User: The target is the HNH domain-containing protein from Faecalibaculum rodentium.

Target sequence: MKYGYCFLCGKWSLLERHHIFGGAYRKKSEKYGLVVDLCGIECHREGPNAAHRNKETMDKLHQYGQKKYMCEHNANIDEFRQEFGKNYL

Starting nanobody, numbered sequentially along the chain: QVQLVESGGGLVQAGGSLRLSCAASGITFDEYKMGWYRQAPGKERELVAGINLILGLRYYADSVKGRFTISRDNAKNTVYLQMNSLKPEDTAVYYCAANDIDDPEYRYWGQGTQVTVSS

This is the structural model for those sequences.
């Protein structure tokens, strides 16, 4: 873990890595750099907008990650779905 | 050569309103997170409001929720802070800040604009 400005709120804090696509896709998120750094309490795990607690936040992170992957790999939606199992757009 | 220029500060009576502007240059607006911080004399600089320009998500400190609104105008590369129902404890120097999405350790700061709320 390292100090920095949270990807979501911008607060300077000790940051936790959040894998945009978790579970079975955690290793792929790591491999393709689909990771964001969040402050642990407010934005990663416990606050009202935390990624693990707020569906809107998680949906927007999924959409961001899908767009990033598709842009960096020149991939279409079907190719993303084959790689990550679902279309989030 | 990133520059952030704040404006809109001033003296206002309690209960009044101000709108702060932060004009940004030298950044790619859709690759940055922006926010407003404030620092009262003798206190640490604190996050007041943030906007993730990539996700469109907005964040507010509890002390300002319902009173302050952060917004953006992409055509002008400008972020705003609308401050309503101002209280004397909102008195501070307000700073605009920007972070590159890919560099969580680095931040650009504006020079600050004074907001003074009198009773």
């Amino acid at each position: 873990m390292k100090y920095g400005y949270c990807f979501l709120c911008g607060k300077w804090s000790l940051l936790e890595r959040h894998h945009i696509f978790g579970g079975a896709y955690r290793k792929k998120s790591e491999k393709y750099g689909l990771v964001v750094d969040l402050c642990g309490i407010e934005c990663h795990r416990e606050g009202p907008n935390a990624a693990h607690r707020n569906k809107e936040t998680m949906d927007k992170l999924h959409q961001y990650g899908q767009k990033k992957y598709m842009c960096e790999h020149n991939a279409n939606i079907d190719e993303f779905r084959q790689e990550f199992g679902k279309n989030y757009l | 050569q990133v520059q952030l220029v704040e404006s809109g500060g001033g003296l206002v009576q309690a209960g009044g309103s101000l709108r702060l502007s932060c004009a940004a240059s030298g950044i790619t607006f859709d690759e940055y997170k922006m926010g407003w911080y404030r620092q009262a004399p003798g206190k640490e600089r604190e996050l007041v409001a943030g906007i993730n320009l990539i996700l469109g998500l907005r964040y507010y400190a509890d002390s300002v929720k319902g009173r302050f609104t952060i917004s953006r105008d992409n055509a002008k590369n400008t972020v705003y802070l609308q401050m309503n129902s101002l209280k004397p404890e909102d008195t501070a120097v307000y700073y605009c800040a920007a972070n590159d999405i890919d560099d969580p350790e680095y931040r650009y700061w504006g020079q600050g604009t004074q907001v003074t709320v009198s009773s």

Model: All structures and outcomes here are computed predictions, with no experimental check.

User: The first round makes G56A/P104E in the binder's CDR2 and CDR3. The starting design has no reliable placement on the target, so neither old residue has known contacts. What does this do to binding?

Model: It is predicted to impair binding. The binder still finds no dependable position, so contacts cannot explain the drop. The starting design remains the running best.

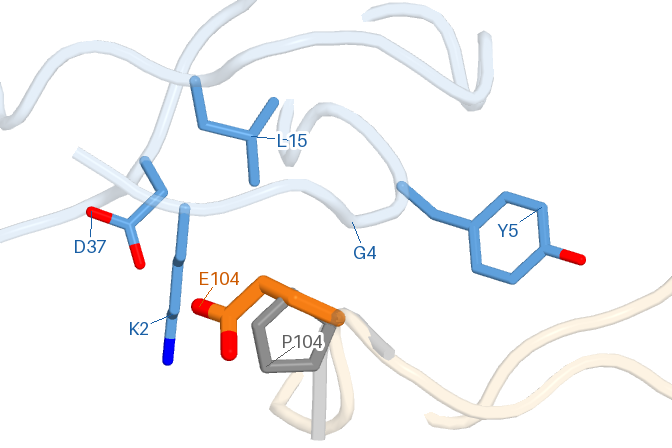
P104E near target K2, Y5 and D37, with the old side chain in gray, the new one in orange and target residues in blue. Here and below, any dashes link polar atoms that lie close in one sampled model; a bond that most other predictions lack is treated as absent in the text.

User: Suppose I introduce L55V/Y106H/R107D, one replacement in CDR2 and two in CDR3, again with no known contacts. What happens?

Model: Predicted binding decreases. The placement stays uncertain and offers no explanation, and these replacements are dropped.

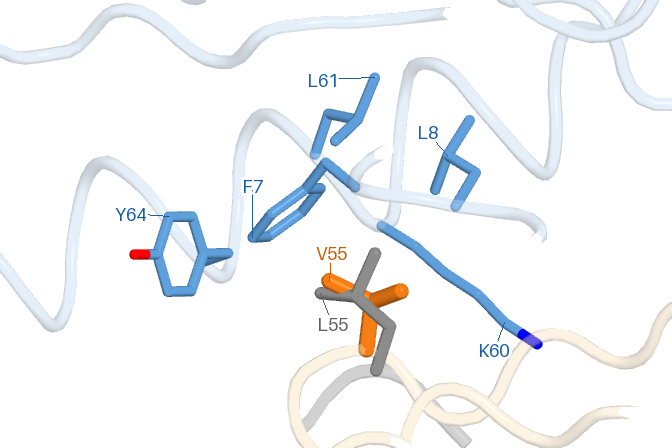
L55V with target F7, L8, K60, L61 and Y64.

User: K33W/P104S/R107M changes CDR1 and CDR3, at residues that also lack established partners. Is the effect on affinity positive, negative or null?

Model: Strongly positive in the prediction, and this becomes the running best. The binder now has a credible pose. W33 hydrogen-bonds to the backbone of target L8 and C9 and rests against C9 and G10. S104 hydrogen-bonds to target K2 and pairs backbone to backbone with target Y5, while M107 lies against that tyrosine.

Proline has no backbone NH to donate, so serine may ease the pairing, and trading two positive charges for largely nonpolar side chains may help packing. None of the three can be credited alone.

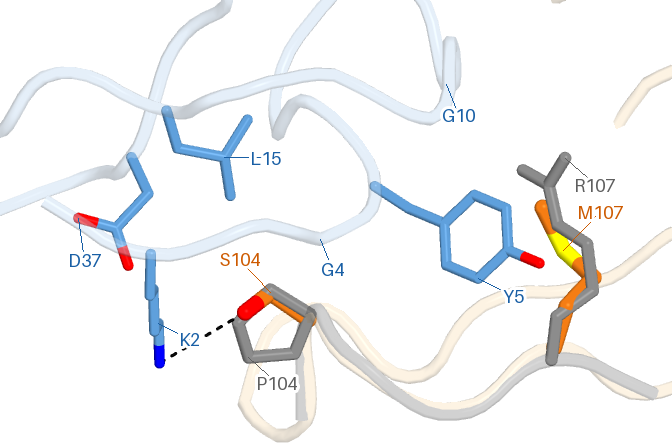
P104S and R107M with target K2, G4, Y5 and G10.

User: In CDR2, N52 hydrogen-bonds to the backbone of target F7, and Y59 sits against target C9 and E42. Would binding suffer with N52D/Y59R?

Model: Yes, it is predicted to suffer, so the running best stands. D52 touches target F7 and L8 without the hydrogen bond, R59 keeps only C9, and binder W33 loses both its backbone bonds. Aspartate lacks asparagine's donor NH2, which may be part of the cost.

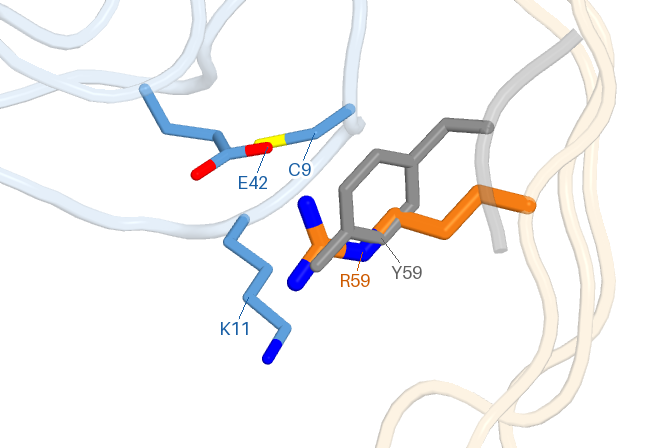
Y59R with target C9, K11 and E42.

User: L57 in CDR2 contacts target E56, T57 and K60, while D100 in CDR3 has no lasting contact. What is the expected effect of L57I/D100H?

Model: It is expected to enhance binding, and both replacements join the running best. I57 keeps target T57 and K60 and exchanges E56 for N49. Binder R58 gains a backbone hydrogen bond to target N49, and binder I54 reaches target F7. Isoleucine's branching may seat CDR2 better, though H100, still without a steady partner, could contribute indirectly.

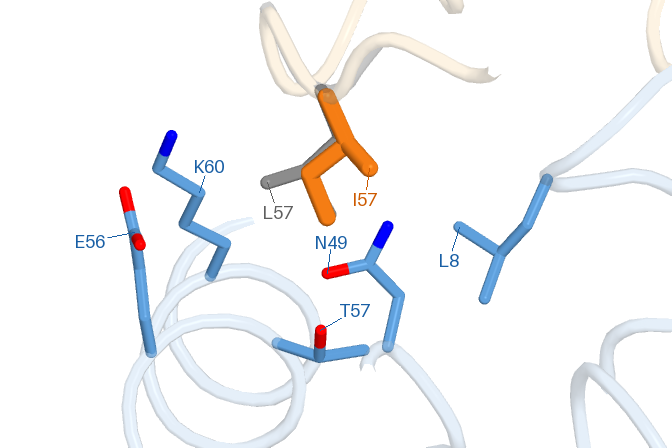
L57I with target N49, E56, T57 and K60.

User: I57 now meets target N49, T57 and K60. In CDR3, N99 grazes target Y5, and S104 retains just its backbone pairing with Y5. What does I57H/N99M/S104E do?

Model: It severely impairs predicted binding and is not kept. H57 leaves target T57 and K60 for L8 and N49, and binder R58 loses its bond to N49. M99 leans on target Y5. E104 keeps the pairing and forms a salt bridge with target K2, but lies against the negatively charged target D37. That repulsion and the lost CDR2 contacts may outweigh the gains.

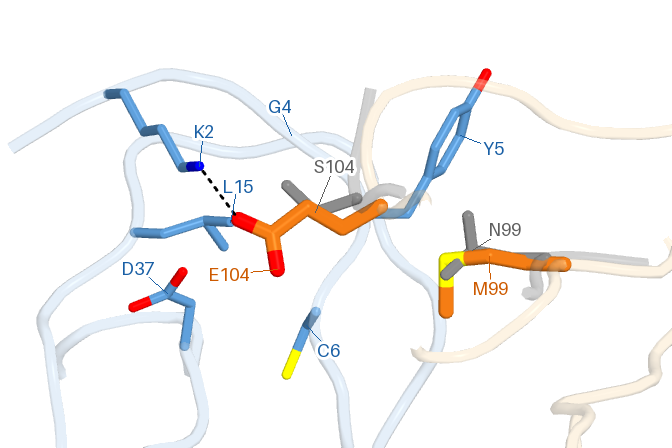
S104E and N99M with target K2, Y5 and D37.

User: Within CDR3, I101 contacts target F7, S104 pairs with target Y5, and M107 rests on Y5. What happens with I101W/S104Y/M107H?

Model: Predicted binding falls sharply, leaving the running best unchanged. W101 still meets target F7, H107 still meets Y5, and Y104 keeps the pairing while adding K2 and L15. The contacts do not explain the loss, although three new rings may be hard to accommodate.

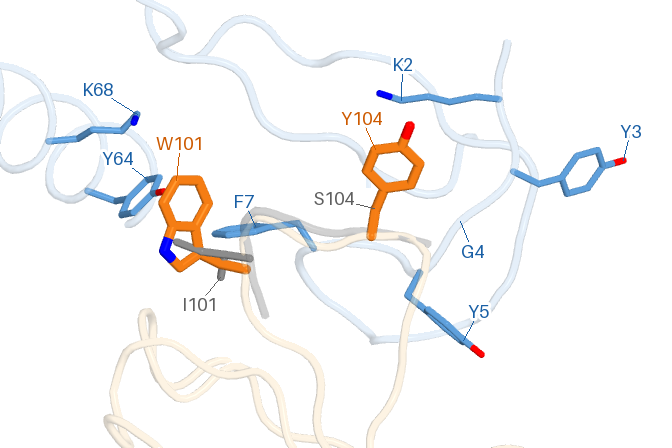
S104Y and I101W with target K2, Y5, F7 and Y64.

User: N52 bonds to the backbone of target F7, and I57 touches target N49, T57 and K60. Which way does N52W/I57M move affinity?

Model: The predicted effect is negative, so neither is kept. W52 spreads over target F7, L8, V36 and L61 but gives up the hydrogen bond, and M57 loses N49. Binder I54 leaves target F7 and Y64, and binder W33 loses its bond to C9. The bulky indole may displace its neighbors.

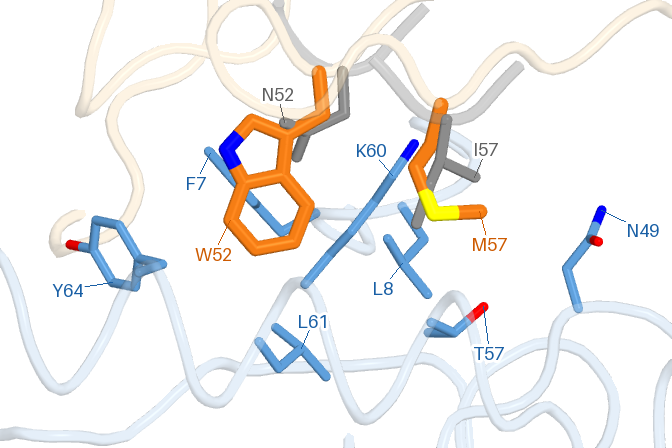
I57M and N52W with target F7, L8, T57, K60 and L61.

User: Would binding suffer with N52D/S104R? The old residues bond to the backbones of target F7 and Y5, respectively.

Model: Yes, the prediction is weaker binding, and the running best holds. R104 keeps the pairing, adds bonds to the backbone of target Y5 and C6, and touches F7, L15 and D37. D52 only brushes target F7 and L8. Both designs with N52D lose the F7 bond and do worse, suggesting it matters, though neither isolates it.

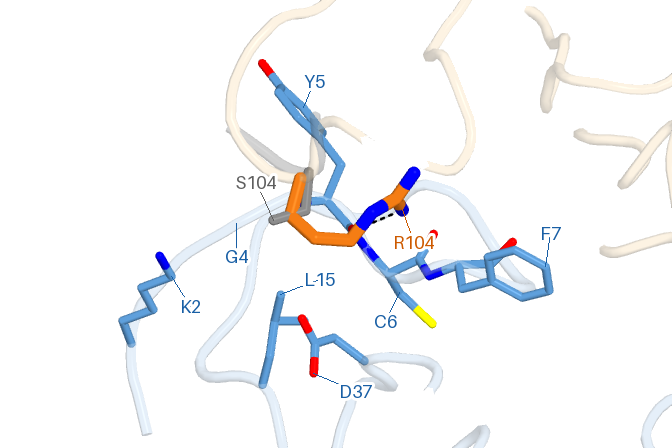
S104R with target Y5, C6, F7, L15 and D37.

User: W33 bonds to the backbone of target L8 and C9 and covers C9 and G10. R58 in CDR2 bonds through its backbone to target N49. What is expected of W33V/R58S?

Model: It is expected to diminish binding and is set aside. S58 preserves the N49 bond, which needs no particular side chain. V33 touches only target F7, and binder I54 loses F7. Valine has neither tryptophan's ring NH nor its broad face, making position 33 the likelier cause.

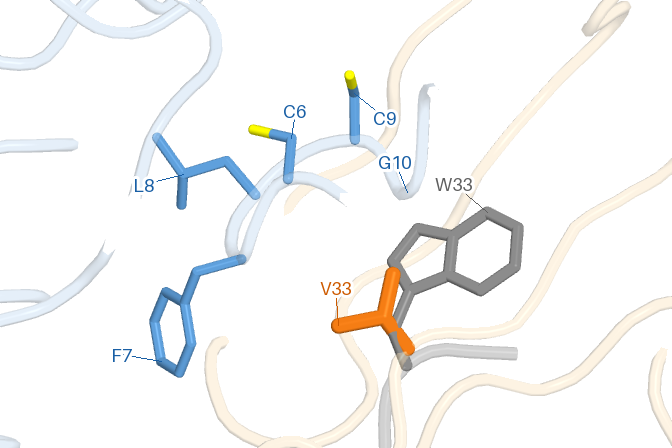
W33V with target F7, L8, C9 and G10.

User: L55 in CDR2 nestles among target F7, K60, L61 and Y64, with a backbone bond to K60. E105 in CDR3 skims target K2, Y3, Y5 and W12. What does L55Y/E105L do?

Model: It greatly impairs binding in the model and is discarded. Y55 shifts onto target L8, T57, K60 and L61, losing F7, Y64 and the backbone bond. Binder W33, I54 and I57 also lose contacts, while L105 remains peripheral. Tyrosine may be too large and polar for the spot leucine fills.

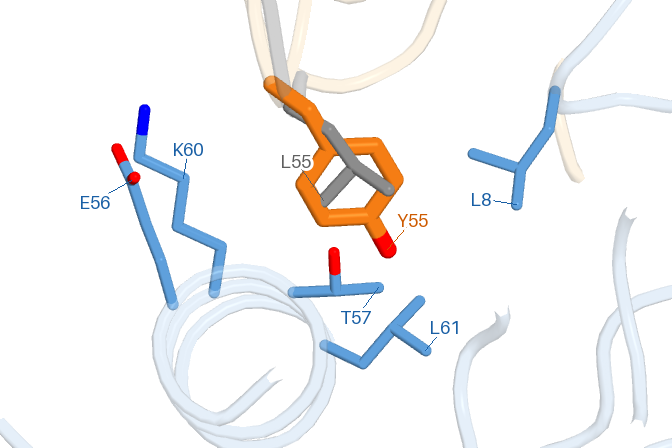
L55Y, with the old binder laid onto the new pose, beside target L8, T57, K60 and L61.

User: G56 just reaches target K60, while S104 and M107 both engage target Y5. What happens if I introduce G56L/S104H/M107Q?

Model: Predicted binding decreases steeply, so the running best stays. L56 still hardly meets target K60. H104 keeps the pairing and adds bonds to target D37 and the Y5 backbone, and Q107 both touches and hydrogen-bonds to Y5. Binder I54 loses target F7, but that hardly explains so large a drop. More hydrogen bonds need not help, since polar groups must shed water to form them.

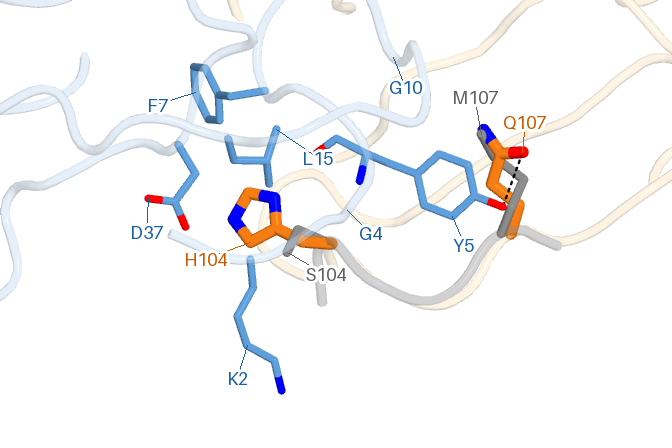
S104H and M107Q with target Y5, L15 and D37.

User: N99 lightly touches target Y5, and M107 lies against it. Is N99Y/M107W positive, negative or null?

Model: Strongly negative in the prediction, and it is not carried forward. The binder no longer has a reliable placement, so there are no contacts to read. Two large aromatics may crowd target Y5.

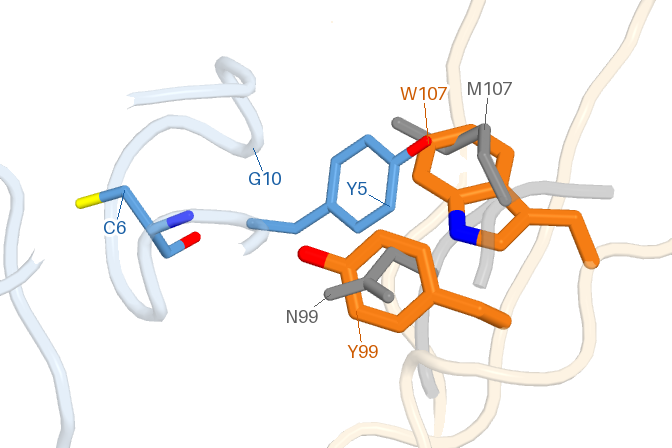
N99Y and M107W with target Y5, C6 and G10.

User: Would binding suffer with S104L/M107W, which changes the serine paired with target Y5 and the methionine resting on it?

Model: Yes, it is predicted to suffer badly, and the running best is retained. The pose again becomes uncertain. M107W is common to both of these losses of pose, hinting that tryptophan fits poorly there, though it never appears alone.

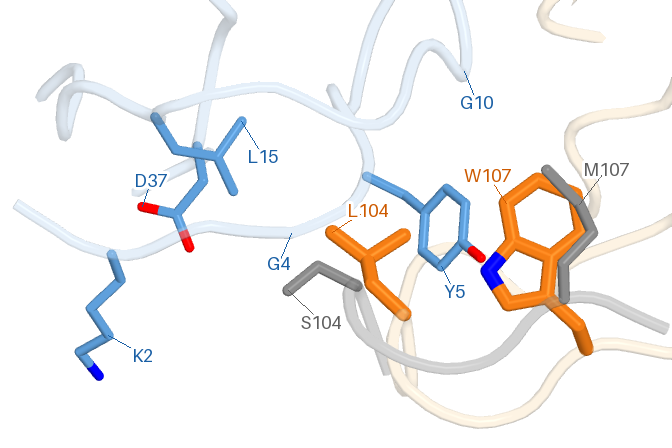
S104L and M107W with target K2, Y5, G10 and L15.

User: W33 holds the target's L8 to G10 stretch, and I57 contacts target N49, T57 and K60. What is the expected effect of W33H/I57Y?

Model: It is expected to diminish binding greatly and is dropped. H33 keeps tryptophan's contacts and adds a bond to the backbone of target G10. Y57 abandons target T57 and K60 for L8, C9 and N49, while binder R58 loses its N49 bond and binder I54 loses F7. This resembles the design with I57H, suggesting that a ring at 57 unseats CDR2.

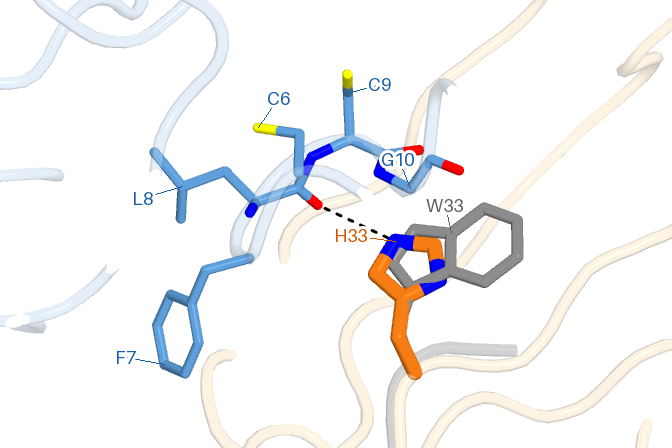
W33H with target L8, C9 and G10.

User: N52 bonds to the backbone of target F7, Y59 touches target C9 and bonds to K11, and S104 pairs with target Y5. What does N52Y/Y59N/S104H do?

Model: It heavily impairs predicted binding, and the running best is unaffected. No trustworthy pose remains. Altering three hydrogen-bonding residues together may disturb too many anchors, but their shares cannot be separated.

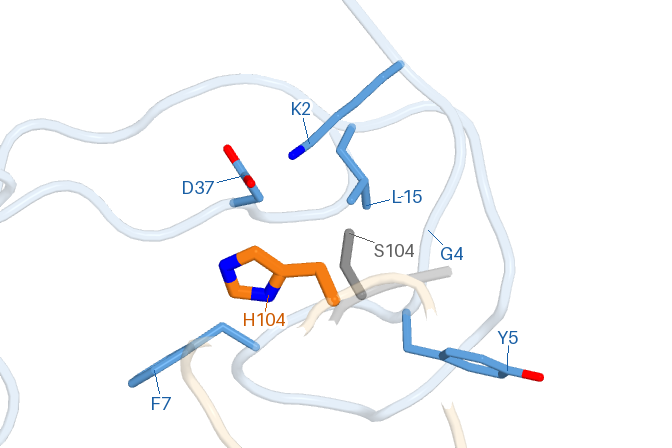
S104H with target K2, Y5, L15 and D37.

User: In CDR2, I54 contacts target F7 and Y64, and G56 grazes target K60. What happens with I54R/G56D?

Model: Predicted binding increases, making this the running best. R54 gives up target F7 but stays against Y64, and D56 makes a backbone hydrogen bond to K60. Arginine can lie well along an aromatic ring, and aspartate may steady the loop near the positive lysine, although no salt bridge appears. Either replacement could account for the gain.

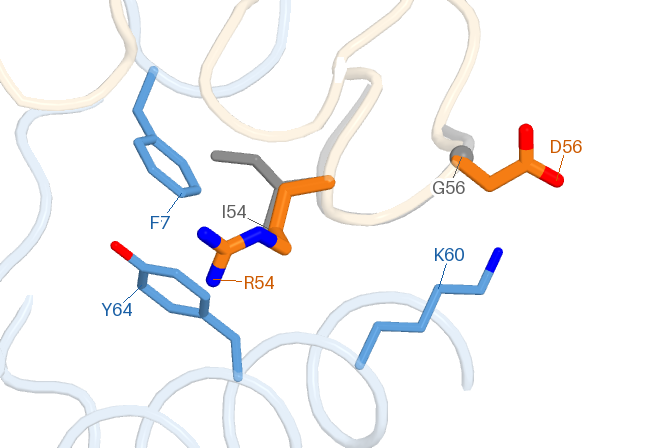
I54R and G56D with target F7, K60 and Y64.

User: Which design is best overall?

Model: The one carrying K33W/I54R/G56D/L57I/D100H/P104S/R107M. It has a confidently modelled interface and is predicted to bind far better than the start.

Its sequence: QVQLVESGGGLVQAGGSLRLSCAASGITFDEYWMGWYRQAPGKERELVAGINLRLDIRYYADSVKGRFTISRDNAKNTVYLQMNSLKPEDTAVYYCAANHIDDSEYMYWGQGTQVTVSS

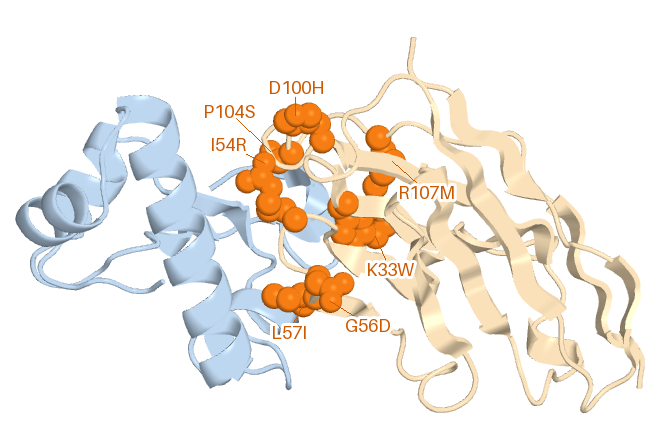
The whole final complex, with the target in pale blue, the binder in pale orange and side chains that differ from the start as orange spheres.

User: What does this target want from a binder?

Model: The predictions favor hydrogen bonds to the target's backbone from F7 to G10, supplied by binder N52, W33 and framework Y37. That suggests a compact donor at 52 and a broad ring with an NH at 33. Binder Y59 covers target C9 and E42, and framework L47 meets target K11.

Against the target's helical T57, K60, L61 and Y64, they favor branched aliphatic residues, leucine at binder 55 and isoleucine at 57, along with the R54/D56 pair. The backbone of binder R58 holds target N49.

In CDR3, they favor a small serine at 104 pairing with target Y5 and a flexible methionine at 107 beside that ring. Binder I101 meets target F7 and Y64, and binder E105 forms a salt bridge with target K2.

They argue against rings at binder 52, 55, 57 and 107, aspartate at 52, valine at 33, and large or charged residues at 104, even when these add contacts. Every replacement comes in combination with others, so each single-position preference remains an inference.